# Walking through mutations in a Cornifelin minibinder

The target is mouse Cornifelin: MSYPVTSQPQCANTCYQTQLSDWHTGLTDCCNDMPVCLCGTFAPLCLACRISDDFGECCCAPYLPGGLHSLRTGMRERYHIQGSVGHDWAALTFCLPCALCQMARELKIRE

The starting minibinder is: HHHNLSKAQRKVARIPLKRLVRIGLKIGLKMEMAVIKKIERKLKKAGFSPKGVKAFVKHMKKETKEETKIRKIRLMAMIDYALN

Modelled complex:
């Protein structure tokens, strides 16, 4: 039982985890990790490659059609983080550095 | 003791910030191009066709250059807003 369920608990080991969690840091909390912030600001595609590698995907994935989108959604599913595909698209579209930095910070926290 | 910045003082402060941003953008672009080169080598090792690898490298370079243009416009506008 690894998927979150909105109606009722399904697994004794994870009953408490049937509710979705949130990102540990906000989308715009750039000051929490200045090296990540600087990388995301000036070299976001390098940061994306690092995120992809740390997540277990190919460094080329961010360049694939929908690749960054899939990484962000996949991260939310792996860690049971609330959100939607539409919100993932909006975060990556309107503030790419913010979204990448949040994802990088999250991976560092969950390691 | 500092008072309100004059119009001339704000203009002078703007120049060093824009220079720092241009330097950072140049370094960032070079780093991103180096990553593309590493990806190209990995794709060739994985056995993808030379024609396919060349096309994907072209795609990656295009995306990187477009993103750098957007970054520059946004950062320069933020400096102008903050100092004006």
């Amino acid at each position: 039982m690894s998927y979150p369920v909105t109606s009722q608990p399904q697994c004794a080991n994870t009953c408490y985890q049937t509710q979705l969690s949130d990102w540990h840091t906000g989308l715009t909390d750039c000051c929490n990790d200045m090296p990540v912030c600087l990388c995301g600001t000036f070299a976001p595609l390098c940061l994306a490659c690092r995120i992809s590698d740390d997540f277990g995907e190919c460094c080329c994935a961010p360049y694939l059609p929908g690749g960054l989108h899939s990484l962000r959604t996949g991260m939310r599913e792996r860690y049971h983080i609330q959100g939607s595909v539409g919100h993932d698209w909006a975060a990556l579209t309107f503030c790419l550095p913010c979204a990448l930095c949040q994802m990088a910070r999250e991976l560092k926290i969950r390691e | 003791h500092h008072h309100n910045l004059s119009k001339a003082q704000r203009k002078v402060a703007r120049i060093p910030l824009k220079r720092l941003v241009r330097i950072g953008l140049k370094i960032g672009l070079k780093m991103e191009m180096a990553v593309i080169k590493k990806i190209e080598r990995k794709l060739k090792k994985a056995g993808f066709s030379p024609k396919g690898v060349k096309a994907f490298v072209k795609h990656m370079k295009k995306e990187t250059k477009e993103e750098t243009k957007i970054r520059k416009i946004r950062l320069m506008a933020m400096i102008d807003y903050a100092l004006n």

All structures and binding effects here are computed rather than measured, and may be mistaken.

## 1. E67F

The first candidate carries E67F in binder helix 3, and predicted affinity falls. The glutamate only grazes target P44 and L96, whereas the phenylalanine rests against target L45. Binder R71 and R74 find new partners, but R71 loses its hold on target F42, including a backbone hydrogen bond, and binder F56 leaves target Y63. The bulky ring may disturb more than it adds.

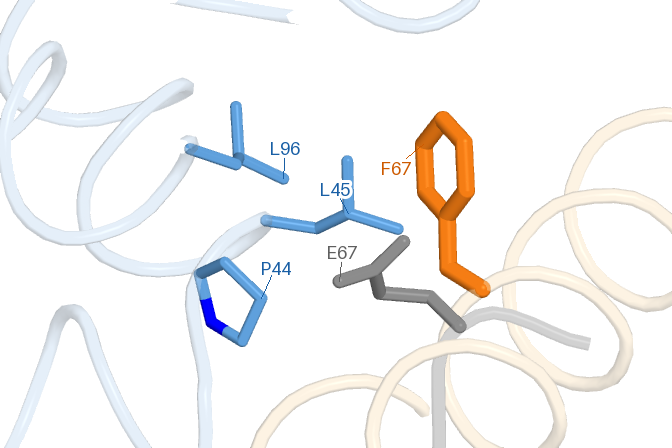
Binder mutation E67F, with the old side chain in gray, the new one in orange, and target P44, L45 and L96 in blue. The close-ups each come from a single predicted structure, whose polar contacts are dashed; the text follows the consensus of the predictions, so the two can differ.

## 2. V35M+T64Q

Pairing V35M in helix 2 with T64Q in helix 3 lowers predicted affinity relative to the start. Methionine keeps valine's contacts with target C46 and C49 and also reaches C59, while glutamine meets target L45 as threonine does. Elsewhere, binder E67 gains target L45, but binder I39 and F56 lose target C60 and Y63, respectively. Neither mutation can be blamed alone.

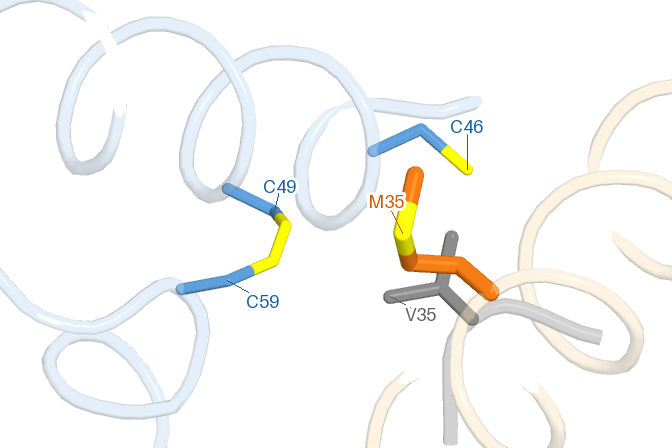
Binder mutation V35M with target C46, C49 and C59.

## 3. L25Y+M60I

With L25Y+M60I, predicted affinity falls slightly. Both positions keep their partners: binder residue 25 in helix 2 lies against target F42, and binder residue 60 in helix 3 against target Y63. Binder V35 and I36 gain contact with that tyrosine, but binder H59 and R71 lose their hydrogen bonds to the target backbone, a trade that may explain the small decline.

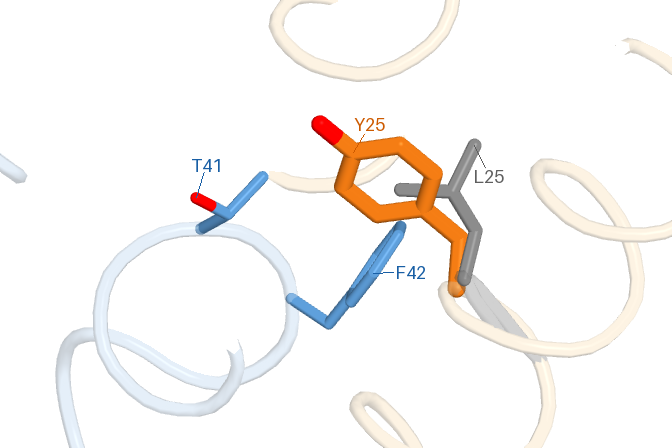
Binder mutation L25Y with target T41 and F42.

## 4. F56W

F56W enlarges an aromatic side chain in helix 3, and predicted affinity drops. Phenylalanine touches target C60, Y63 and L64; tryptophan keeps only Y63, adding a hydrogen bond to its backbone. Helix 2 gains a contact with target Y63 but loses others with target C46, C49 and C59, suggesting that the larger ring shifts how the binder sits.

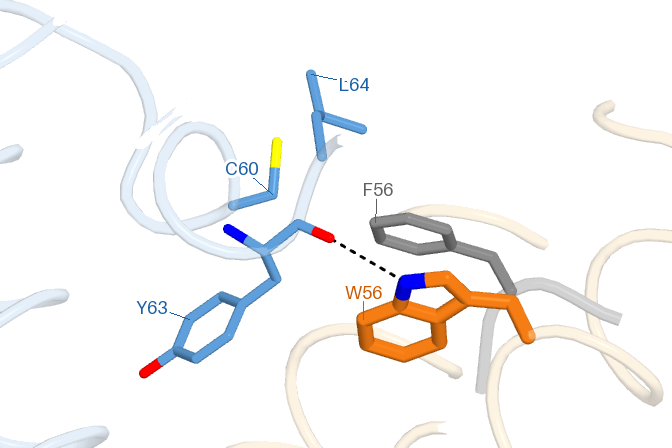
Binder mutation F56W with target C60, Y63 and L64.

## 5. R74I

The helix 3 mutation R74I reduces predicted affinity, so the starting sequence remains the best design so far. Arginine just brushes target F94, and the shorter isoleucine makes no lasting contact with the target. Binder R71 gains a hydrogen bond to the backbone of target T41, but both it and binder L75 stop resting against target F42. The cost may therefore be indirect.

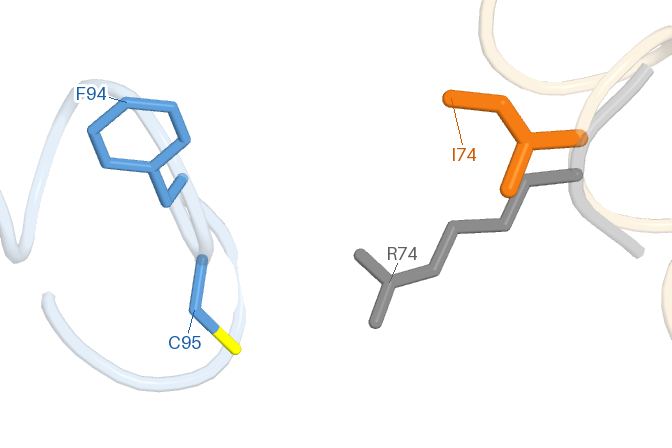
Binder mutation R74I with target F94 and C95.

## 6. R71M

R71M, a turn earlier in helix 3, raises predicted affinity slightly. Arginine touches target F42 and P44 and hydrogen-bonds to the F42 backbone, whereas methionine settles against target T41 and P97. A flexible, uncharged side chain plausibly suits this largely nonpolar patch well enough to offset the lost bond. This candidate becomes the best design so far, and R71M is carried forward.

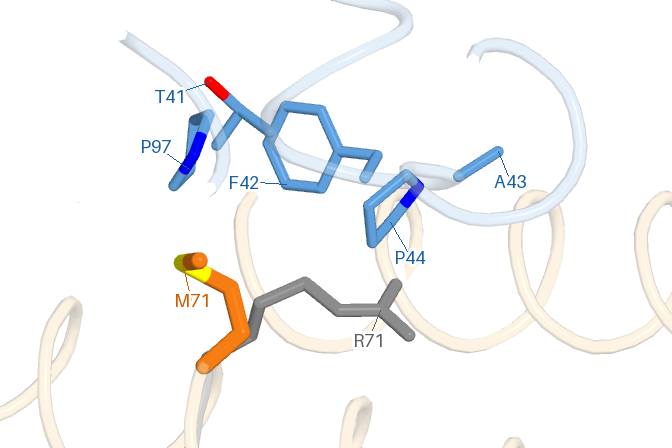
Binder mutation R71M with target T41, F42, A43, P44 and P97.

## 7. I36F

Adding I36F in helix 2 makes predicted affinity fall sharply. Isoleucine scarcely reaches target Y63, while phenylalanine presses against it, and binder K38 forms a salt bridge with target D53. Binder K38 and K42 also meet target C59. However, binder V35 loses target C49, and binder F56 loses target C60 and L64. The ring may lever the binder away from nonpolar contacts that matter more than the new ones.

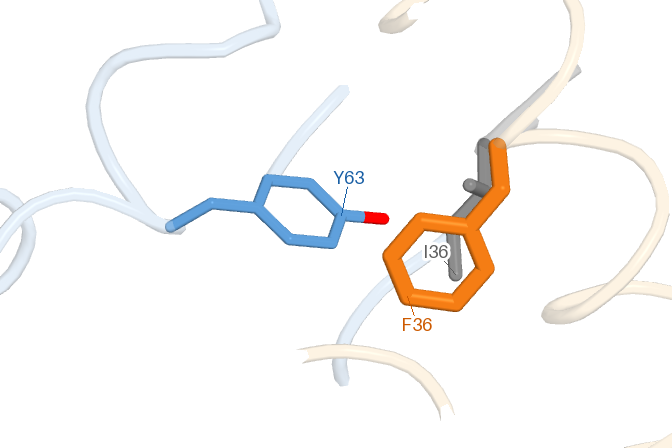
Binder mutation I36F with target Y63.

## 8. E67Q

E67Q removes a negative charge from helix 3 and leaves predicted affinity about the same. In the best design so far, the glutamate lies against target P44 and L96; glutamine only skims target L45 and L96. Neither the charge nor these particular contacts seem to contribute much, and the mutation is not kept.

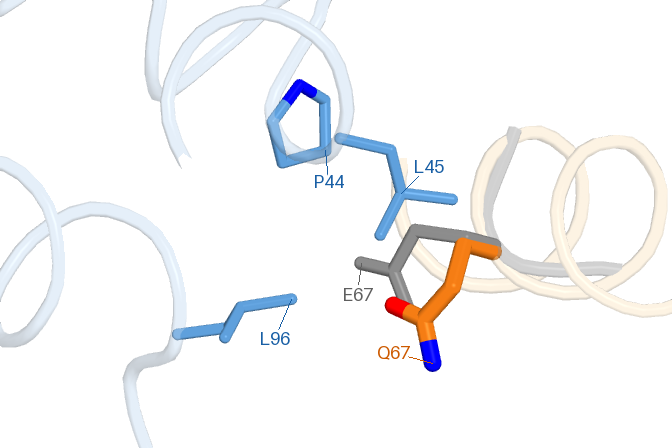
Binder mutation E67Q with target P44, L45 and L96.

## 9. E32V+F56I

This candidate combines E32V+F56I, and predicted affinity falls steeply. Before the change, binder E32 in helix 2 contacts target A43, L45 and C46 and hydrogen-bonds to the L45 backbone, while binder F56 covers target C60 and L64. The mutant cannot be placed reliably on the target, so its contacts are unknown. Valine cannot make a side-chain hydrogen bond, and isoleucine has less reach than phenylalanine, so either or both could be responsible.

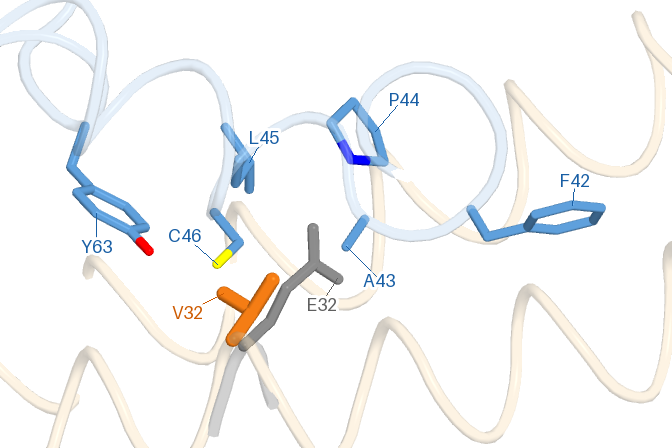
Binder mutation E32V with target F42, A43, P44, L45, C46 and Y63.

## 10. V35L

With V35L in helix 2, predicted affinity rises. Leucine touches the same target residues as valine, C46 and C49, so the contacts alone do not explain the gain. Its extra length may fill the space beside these cysteines more snugly, and leucine generally favors a helix more than valine does. V35L joins R71M in the best design so far.

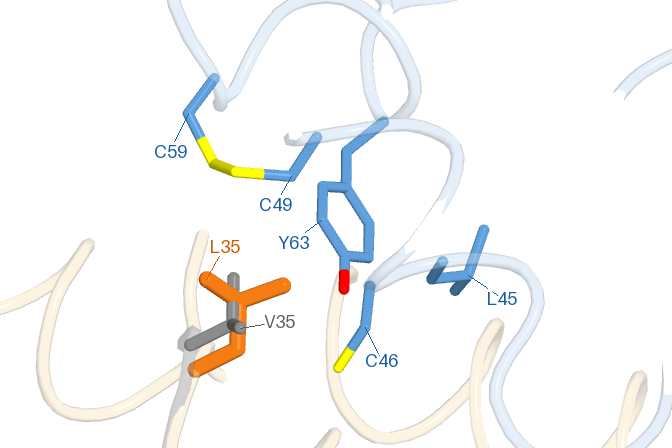
Binder mutation V35L with target L45, C46, C49, C59 and Y63.

## 11. H59W+E63L

H59W+E63L changes neighboring turns of helix 3 and lifts predicted affinity. Tryptophan preserves the hydrogen bond that histidine makes to the backbone of target Y63. Binder E63 has no stable partner on the target, whereas its leucine replacement sits against that same tyrosine; meanwhile, binder I39 loses target C60.

Replacing a charge with a nonpolar surface beside an aromatic ring is a plausible source of the gain, but the two mutations are not tested separately. Both are carried forward.

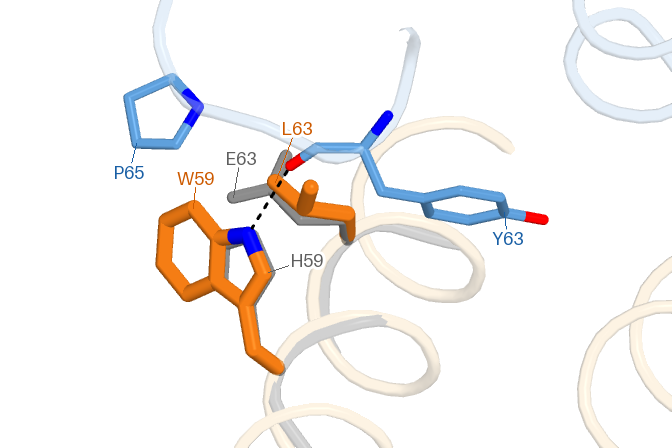
Binder mutations H59W+E63L with target Y63 and P65.

## 12. L35Q

L35Q puts a polar side chain into the interface, and predicted affinity holds roughly steady. Glutamine retains leucine's contacts with target C46 and C49 and adds hydrogen bonds to target Y63 and the backbone of target L45. Those bonds may just repay the cost of taking an amide out of water. Leucine stays.

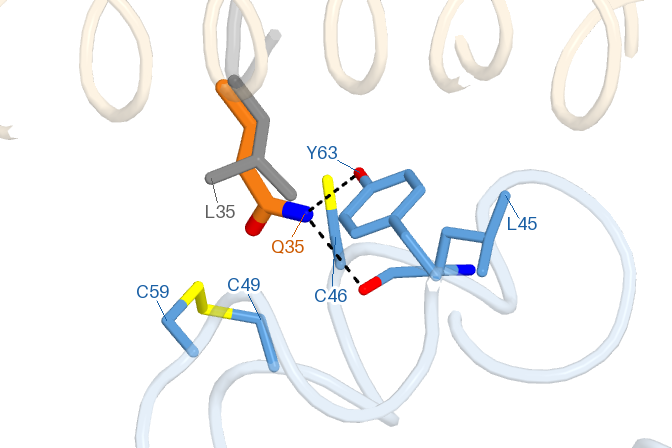
Binder mutation L35Q with target L45, C46, C49, C59 and Y63.

## 13. G28I

After G28I in helix 2, predicted affinity plunges. Glycine makes only faint contact with target F42 and A43, and no dependable bound arrangement emerges for the isoleucine candidate. The helix probably passes too close to the target here to admit a branched side chain, so glycine is retained.

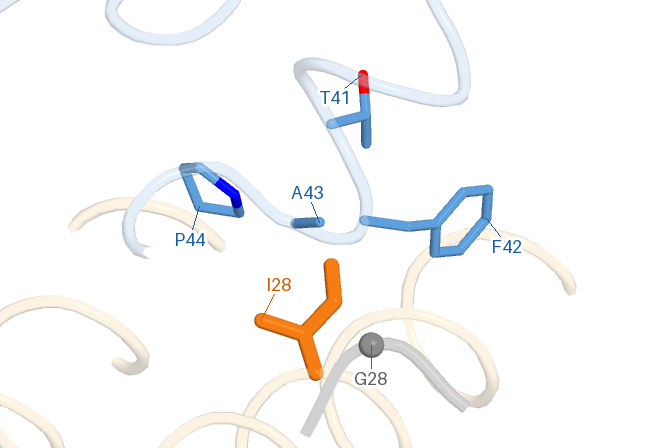
Binder mutation G28I with target T41, F42, A43 and P44.

## 14. E67Q

E67Q returns, now alongside V35L+H59W+E63L+R71M, and predicted affinity is essentially unchanged. Glutamate contacts target P44, while glutamine contacts target L96. Binder E32 gains a hydrogen bond to the backbone of target C46, and binder T64 reaches target L45, without a clear net benefit. The charge again appears unimportant, and the mutation is not adopted.

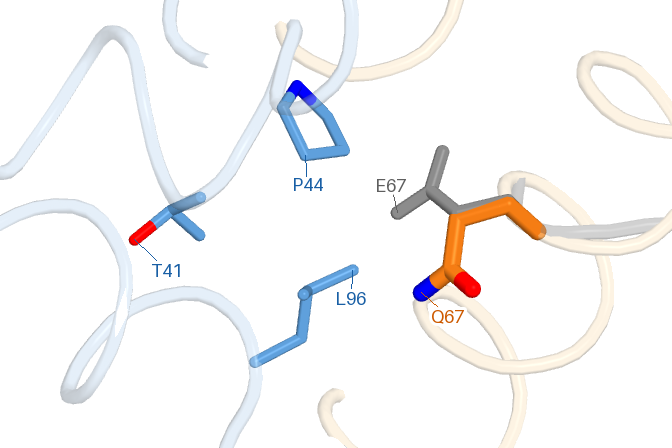
Binder mutation E67Q with target T41, P44 and L96.

## What Cornifelin wants from a binder

The best design overall is candidate 11, which carries V35L+H59W+E63L+R71M. Its predicted affinity is far above that of the start, and its interface is modelled with confidence.

Its sequence is: HHHNLSKAQRKVARIPLKRLVRIGLKIGLKMEMALIKKIERKLKKAGFSPKGVKAFVKWMKKLTKEETKIMKIRLMAMIDYALN

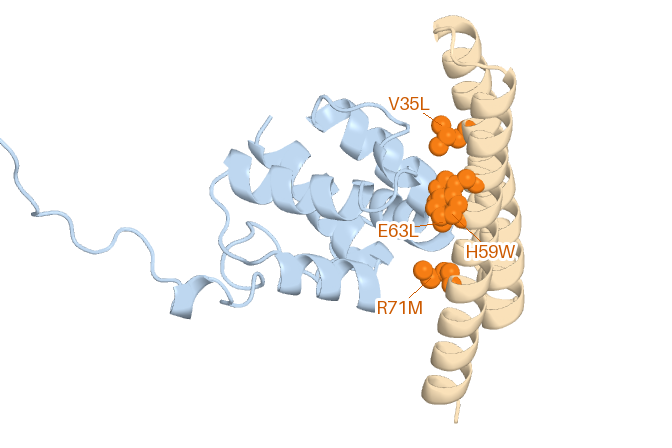
The final complex, with the target in pale blue, the binder in pale orange, and side chains that differ from the start as orange spheres.

The predictions favor a mostly nonpolar face on binder helices 2 and 3, supported by hydrogen bonds to the target backbone. Target Y63 is a focus: binder I39, M60 and L63 surround it, and binder W59 bonds to its backbone, although W59 and L63 are supported only as a pair. Nearby, phenylalanine at binder position 56 fits target C60 and L64 better than tryptophan does.

Along target residues 41 to 49, binder L25 and L75 meet target F42, and binder E32 bonds to the backbone of target L45. Binder position 35 favors a medium-sized side chain against target C46 and C49, either leucine or a glutamine with hydrogen-bond partners. Methionine is slightly preferred to arginine at binder position 71, beside target P97. Binder R74, which bonds to the backbone of target T93 in the final model, is worth keeping, while binder position 67 accepts glutamate or glutamine.

The predictions argue against extra bulk at binder positions 28, 36, 56 and 67, and against shortening binder E32 and F56 together. They favor mutations that refine the existing fit over large side chains that gain a local contact while displacing others.